The starting design was a helical minibinder against a blue (type 1) copper domain-containing protein from Actinomycetes.

Target sequence: MFAAIRSGGRPRLATGFAAAALALAACGGTTTAVMPPAWASDTPVKVVASEFSLALSEKNFRPGTYTFELDNVGAAPHGLSIKGPGVSSTSAVVPGGKSAKLTVTLRKGMYELWCPVGNHRARGMMTTISVK

Starting design: GLSKKEKKQKRVAKRLFKEMRKEVRKFIKEKGVKVSKKKLEKIMKDVEKDLYETIYEAVDDEEMNKAYKRGMINSIKRKLRKLQQ

All structures and binding changes described here were computed predictions, not laboratory measurements.

The binder laid its second and third helices mainly across target loops. From helix 2, Leu51 touched the target's Glu51, Ala75 and Ala76, Thr54 its Phe52 and His120, and Glu57 its Gly118 and Asn119. From helix 3, Met64, Ala67 and Tyr68 gathered around target Pro77, Ser75 met target Ala75, and Arg78 hydrogen-bonded to the backbone of target Val73 and Gly74.

## Ile55 to Leu and Asp61 to Asn

The mutant combining Ile55 to Leu in helix 2 with Asp61 to Asn in the following loop showed poorer predicted binding. Neither original residue made steady contact with the target, and the mutant could not be reliably placed, so contacts do not explain the loss.

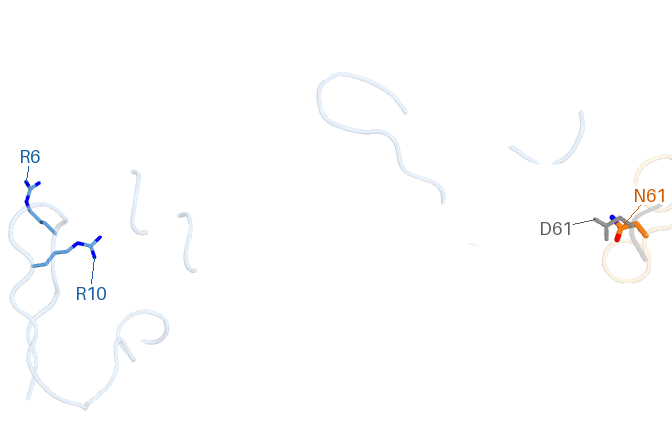
Asp61 to Asn, with the old side chain gray, the new one orange, and target Arg6 and Arg10 blue. Throughout, dashed lines are the polar contacts of just the one model drawn; the discussion ignores those that don't recur across predictions.

## Leu51 to Phe

By prediction, Leu51 to Phe greatly impaired recognition. Leucine had rested against target Glu51, Ala75 and Ala76, whereas the mutant found no dependable position. The larger, rigid ring may not have fitted there.

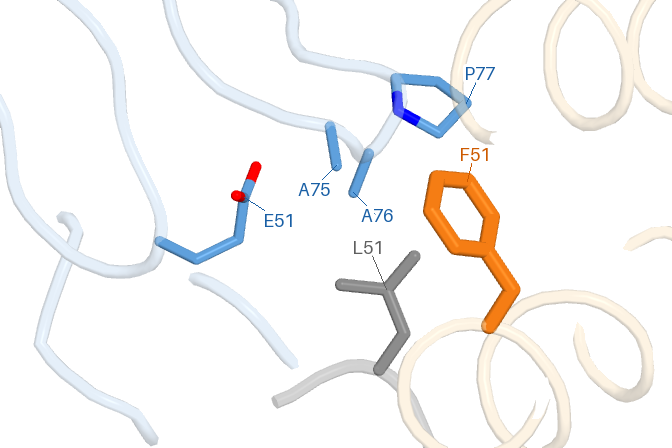
Leu51 to Phe, with target Glu51, Ala75, Ala76 and Pro77.

## Tyr68 to Leu

Modelled binding for Tyr68 to Leu was weaker than for the working design. Tyrosine had lain against target Ala76 and Pro77 and hydrogen-bonded to target His120. The mutant's placement was uncertain, perhaps because leucine offers neither the ring nor the hydroxyl.

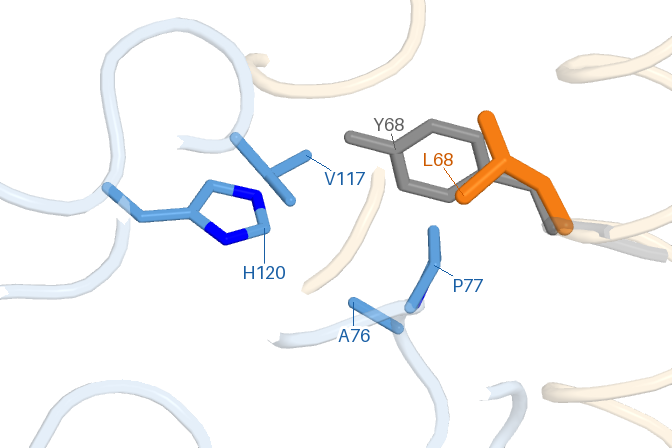
Tyr68 to Leu, overlaid on the earlier pose, with target Ala76, Pro77 and His120.

## Glu57 to Gln

Introducing Glu57 to Gln was expected to make binding far weaker. Glutamate had touched target Gly118 and Asn119, and no clear docking emerged without it. Glutamine is similar in size, suggesting that charge mattered, although no salt bridge was seen.

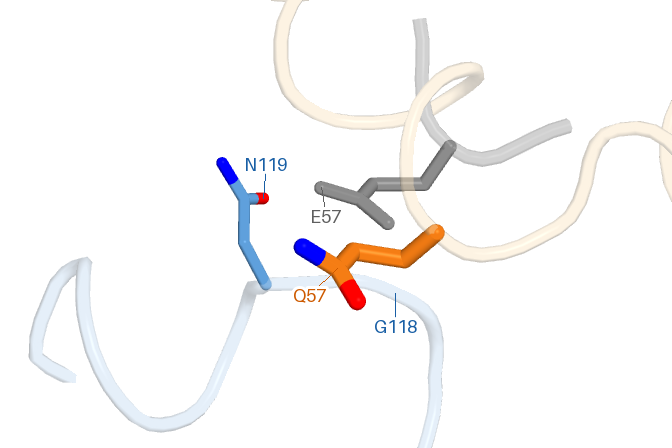
Glu57 to Gln, with target Gly118 and Asn119.

## Asp50 to Glu

Asp50 to Glu left predicted affinity about the same and was not kept. The longer side chain reached target Glu51, but the two negative charges remained close, possibly offsetting the added contact.

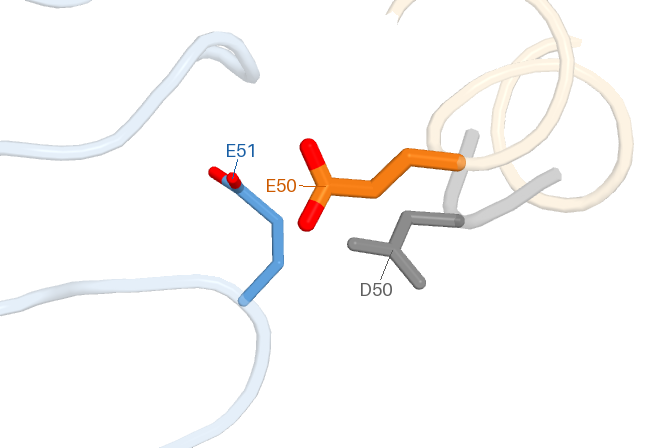
Asp50 to Glu, with target Glu51.

## Glu57 to Gly and Glu63 to Lys

The mutant pairing Glu57 to Gly with Glu63 to Lys showed much poorer computed binding. Glycine removed the side chain that had met target Gly118 and Asn119, and could also have loosened helix 2. Glu63, in helix 3, had no steady partner. The complex was poorly defined, and this pair alone could not separate the two effects.

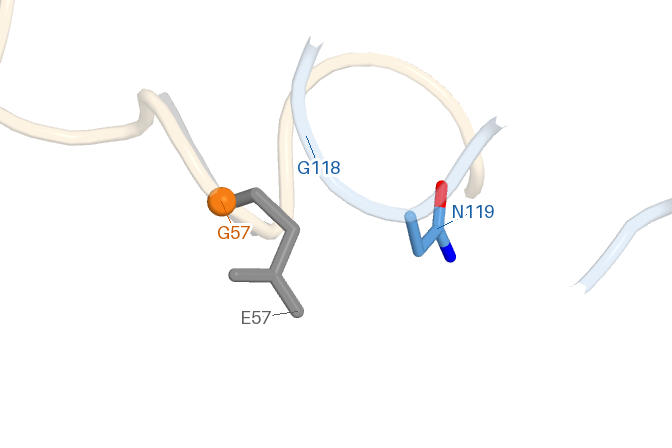
Glu57 to Gly, overlaid on the earlier pose, with target Gly118 and Asn119.

## Tyr68 to Phe

Tyr68 to Phe was predicted to impair recognition. It kept a ring but lacked the hydroxyl that had bonded to target His120, and its docking was uncertain. Since leucine also fell short, that hydrogen bond probably helped seat the starting design.

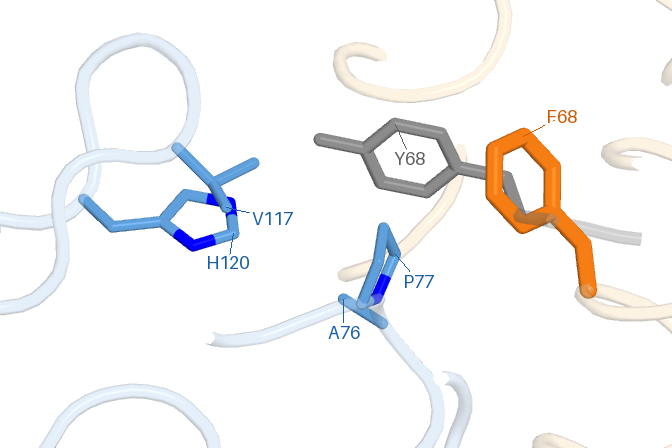
Tyr68 to Phe, with target Ala76, Pro77 and His120.

## Glu63 to Lys

Modelled binding for Glu63 to Lys alone was roughly level with the working design. Neither residue made lasting contact with the target. This implicated Glu57 to Gly in the earlier double mutant's loss.

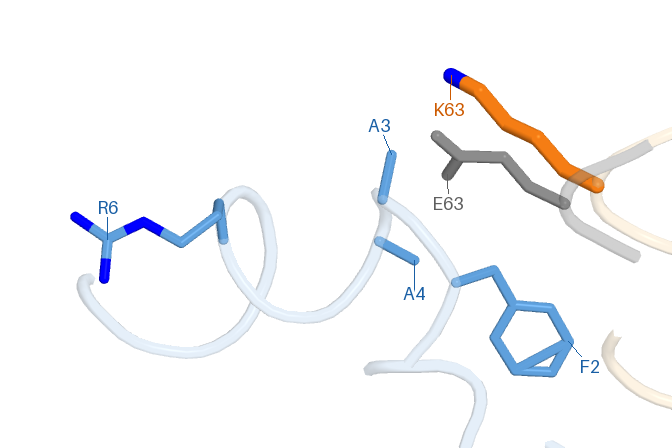
Glu63 to Lys, with target Phe2, Ala3, Ala4 and Arg6.

## Ala67 to Arg

Changing Ala67 to Arg was expected to weaken binding. Alanine's methyl had sat against target Pro77, where a long, charged side chain may have been hard to accommodate. The mutant had no reliable placement.

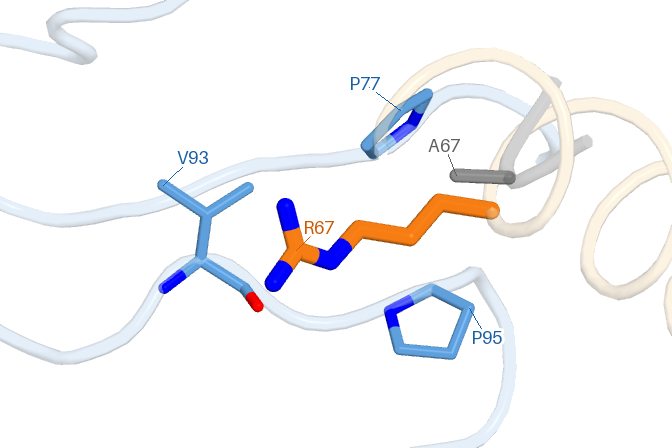
Ala67 to Arg, with target Pro77, Val93 and Pro95.

## Leu51 to Met and Met72 to Arg

Together, Leu51 to Met and Met72 to Arg sharply reduced predicted affinity. Leu51 had contacted target Glu51, Ala75 and Ala76, while Met72, in helix 3, had grazed that same Ala75. No convincing complex formed, and neither mutation could be singled out. The starting sequence remained the working design.

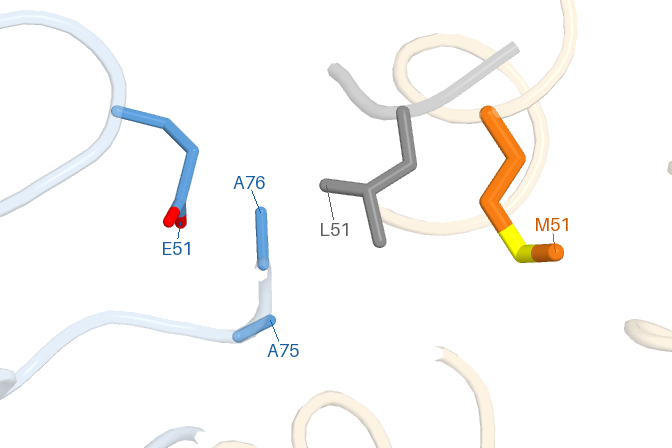
Leu51 to Met, overlaid on the earlier pose, with target Glu51, Ala75 and Ala76.

## Asn74 to Trp

The Asn74 to Trp mutant showed much better predicted binding and became the working design. From helix 3, asparagine had only brushed target Gly96, but tryptophan covered target Val73, Gly96 and Gly97. Glycines leave the backbone accessible to a broad, flat ring, which apparently outweighed the loss of binder Arg78's hydrogen bond to target Gly74.

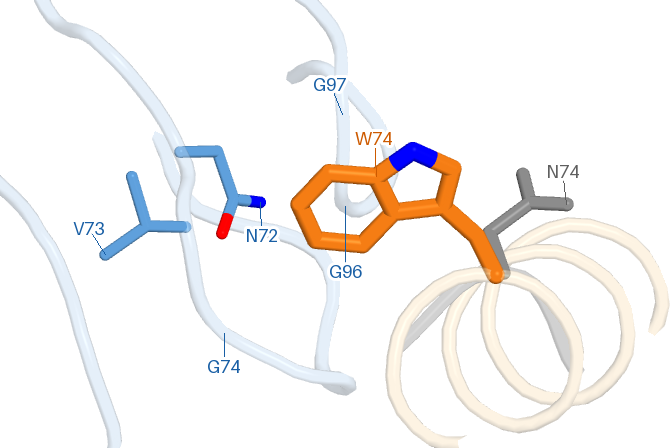
Asn74 to Trp, with target Val73, Gly96 and Gly97.

## Gly71 to Leu

By prediction, Gly71 to Leu severely impaired recognition. This helix 3 glycine had lightly touched target Gly74, Ala75 and Gly96. The mutant could not be placed with confidence, plausibly because leucine had no room between helix and loops.

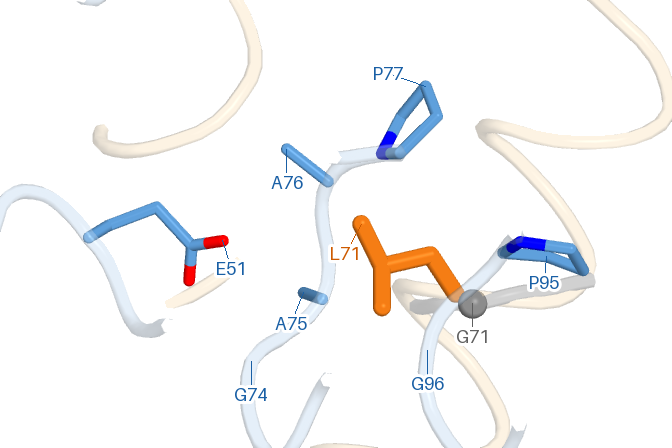
Gly71 to Leu, overlaid on the earlier pose, with target Gly74, Ala75 and Gly96.

## Asp50 to Leu

Computed binding for Asp50 to Leu was stronger than for the working design, and the mutation was kept. Aspartate by then only skimmed target Phe52, whereas leucine lay against target Glu51 and Phe52. Unlike glutamate, it added contact without a negative charge, a likely advantage beside an acidic residue.

Elsewhere, binder Glu53 gained a salt bridge to target Arg123, and binder Met72 gained packing and a backbone hydrogen bond with target Ala75. Binder Leu51 lost its contacts.

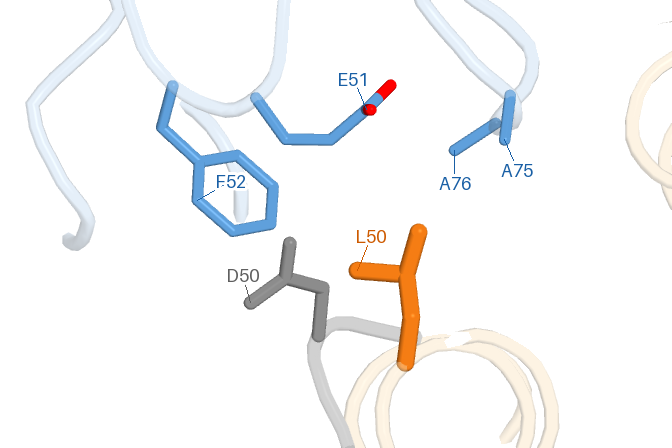
Asp50 to Leu, with target Glu51 and Phe52.

## Met72 to Leu

Introducing Met72 to Leu was expected to make binding far weaker. Both residues touched target Ala75 and made the same backbone hydrogen bond, so the contacts leave this result unexplained.

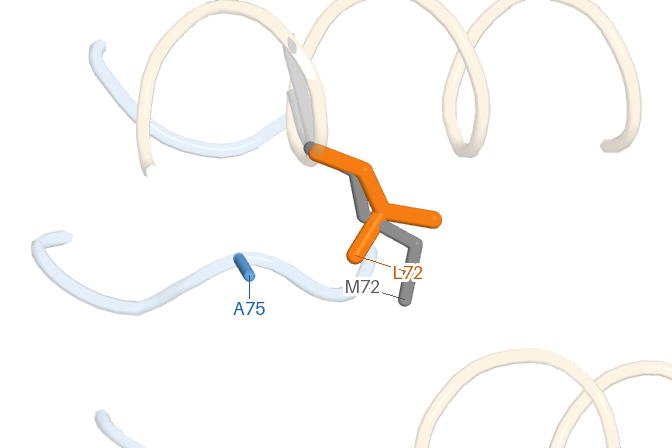
Met72 to Leu, with target Ala75.

## Thr54 to Glu and Ser75 to Tyr

Thr54 to Glu with Ser75 to Tyr raised predicted affinity, and both were carried forward. Threonine had been touching target Phe52. Glutamate kept that contact, reached target Ala76 and His120, hydrogen-bonded to the histidine and formed a salt bridge with target Arg123. Tyrosine extended serine's contact with target Ala75 to the neighbouring Gly74, while binder Met72 lost its backbone hydrogen bond. The gain could have come from charge pairing, broader packing or both.

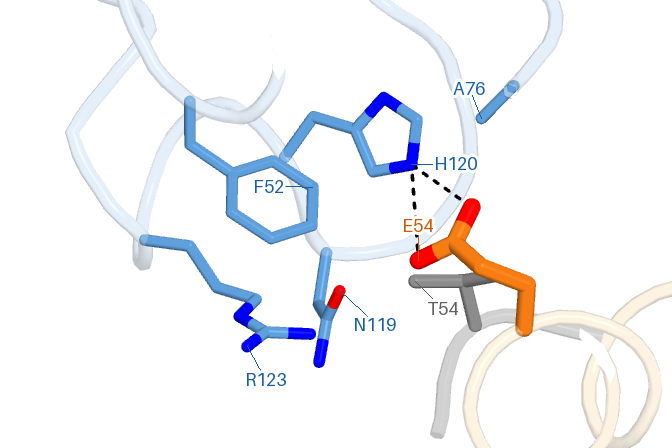
Thr54 to Glu, with target Phe52, Ala76, His120 and Arg123.

## Trp74 to Leu

The Trp74 to Leu mutant showed far poorer modelled binding. Coverage of target Val73, Gly96 and Gly97 shrank to a glancing contact with Gly96. The binder shifted, and its Arg78 gained a hydrogen bond to the backbone of target Val73. Hydrophobicity alone seemed no substitute for the ring's breadth.

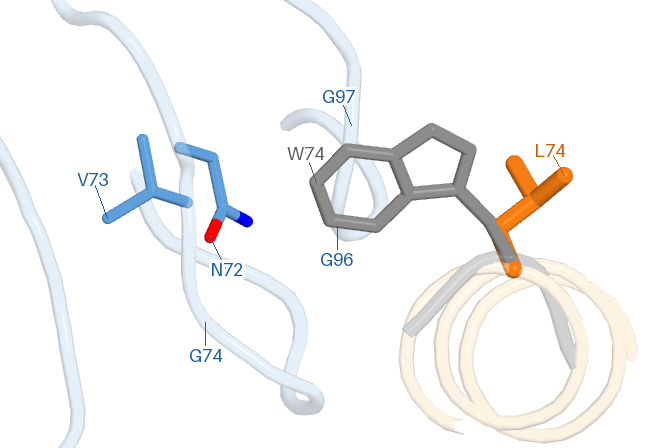
Trp74 to Leu, with target Val73, Gly96 and Gly97.

## Tyr75 to Ile

Tyr75 to Ile was predicted to impair recognition greatly. Isoleucine retained contact with target Ala75 but not Gly74, probably lacking tyrosine's reach. Binder Glu54 also parted from target Ala76, and a new contact between binder Arg70 and target Pro95 did not compensate.

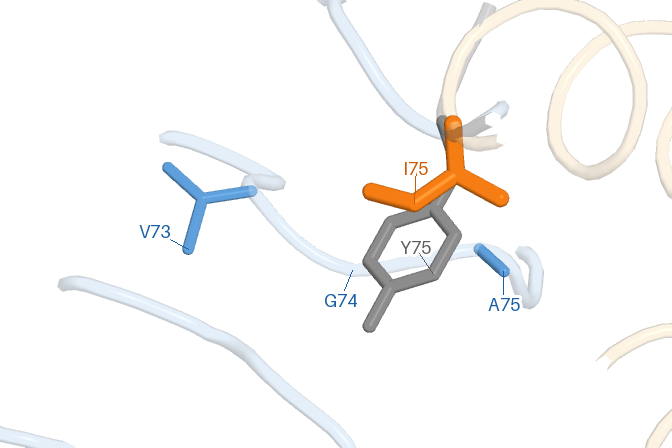
Tyr75 to Ile, with target Val73, Gly74 and Ala75.

## Trp74 to Asn

Computed binding for the reversion of Trp74 to Asn was weaker than for the working design. Asparagine again scarcely reached target Gly96, the binder shifted, and its Glu54 left target Ala76. Binder Arg78 regained hydrogen bonds to the backbone of target Val73 and Gly74, but these apparently could not replace the ring's packing.

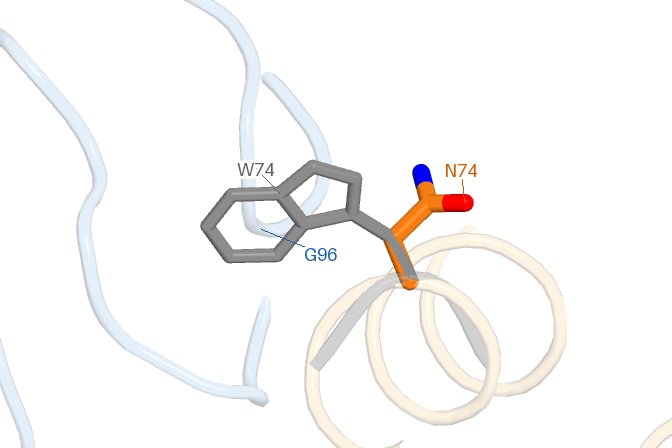
Trp74 to Asn, with the old binder overlaid on the new pose, and target Gly96.

## What the target wants from a binder

The best design of the series carried Asp50 to Leu, Thr54 to Glu, Asn74 to Trp and Ser75 to Tyr. It was predicted to bind far better than the start, through a confidently modelled interface.

Final design: GLSKKEKKQKRVAKRLFKEMRKEVRKFIKEKGVKVSKKKLEKIMKDVEKLLYEEIYEAVDDEEMNKAYKRGMIWYIKRKLRKLQQ

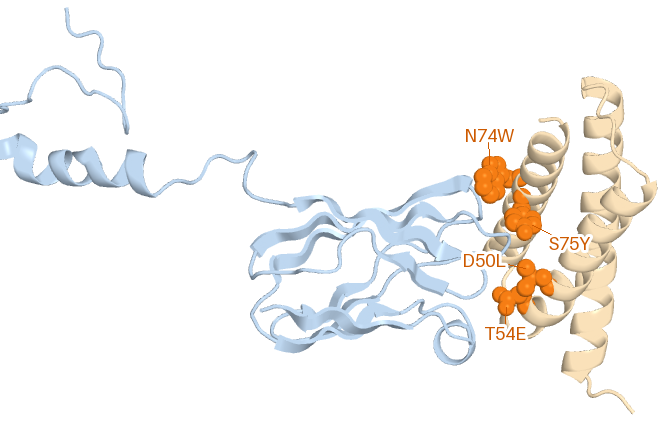
The final complex, with the target pale blue, the binder pale orange, and side chains that differ from the start as orange spheres.

On helix 3, the predictions favored aromatic rings against the target's loops: Trp74 over its Val73, Gly96 and Gly97, Tyr75 on its Gly74 and Ala75, and Tyr68 on its Ala76 and Pro77. Met64 and Met72 added contact with target Pro77 and Ala75, respectively. On helix 2, they favored nonpolar Leu50 beside target Glu51 and Phe52, with acidic Glu53 and Glu54 facing target Arg123, and Glu54 also bonding to target His120.

The predictions disfavored bulky replacements for binder Ala67 and Gly71, aliphatic substitutes for the rings, and leucine in place of Met72. In the starting design, they also penalized enlarging Leu51, neutralizing Glu57 or removing the Tyr68 hydroxyl, although the contacts concerned were absent from the final interface.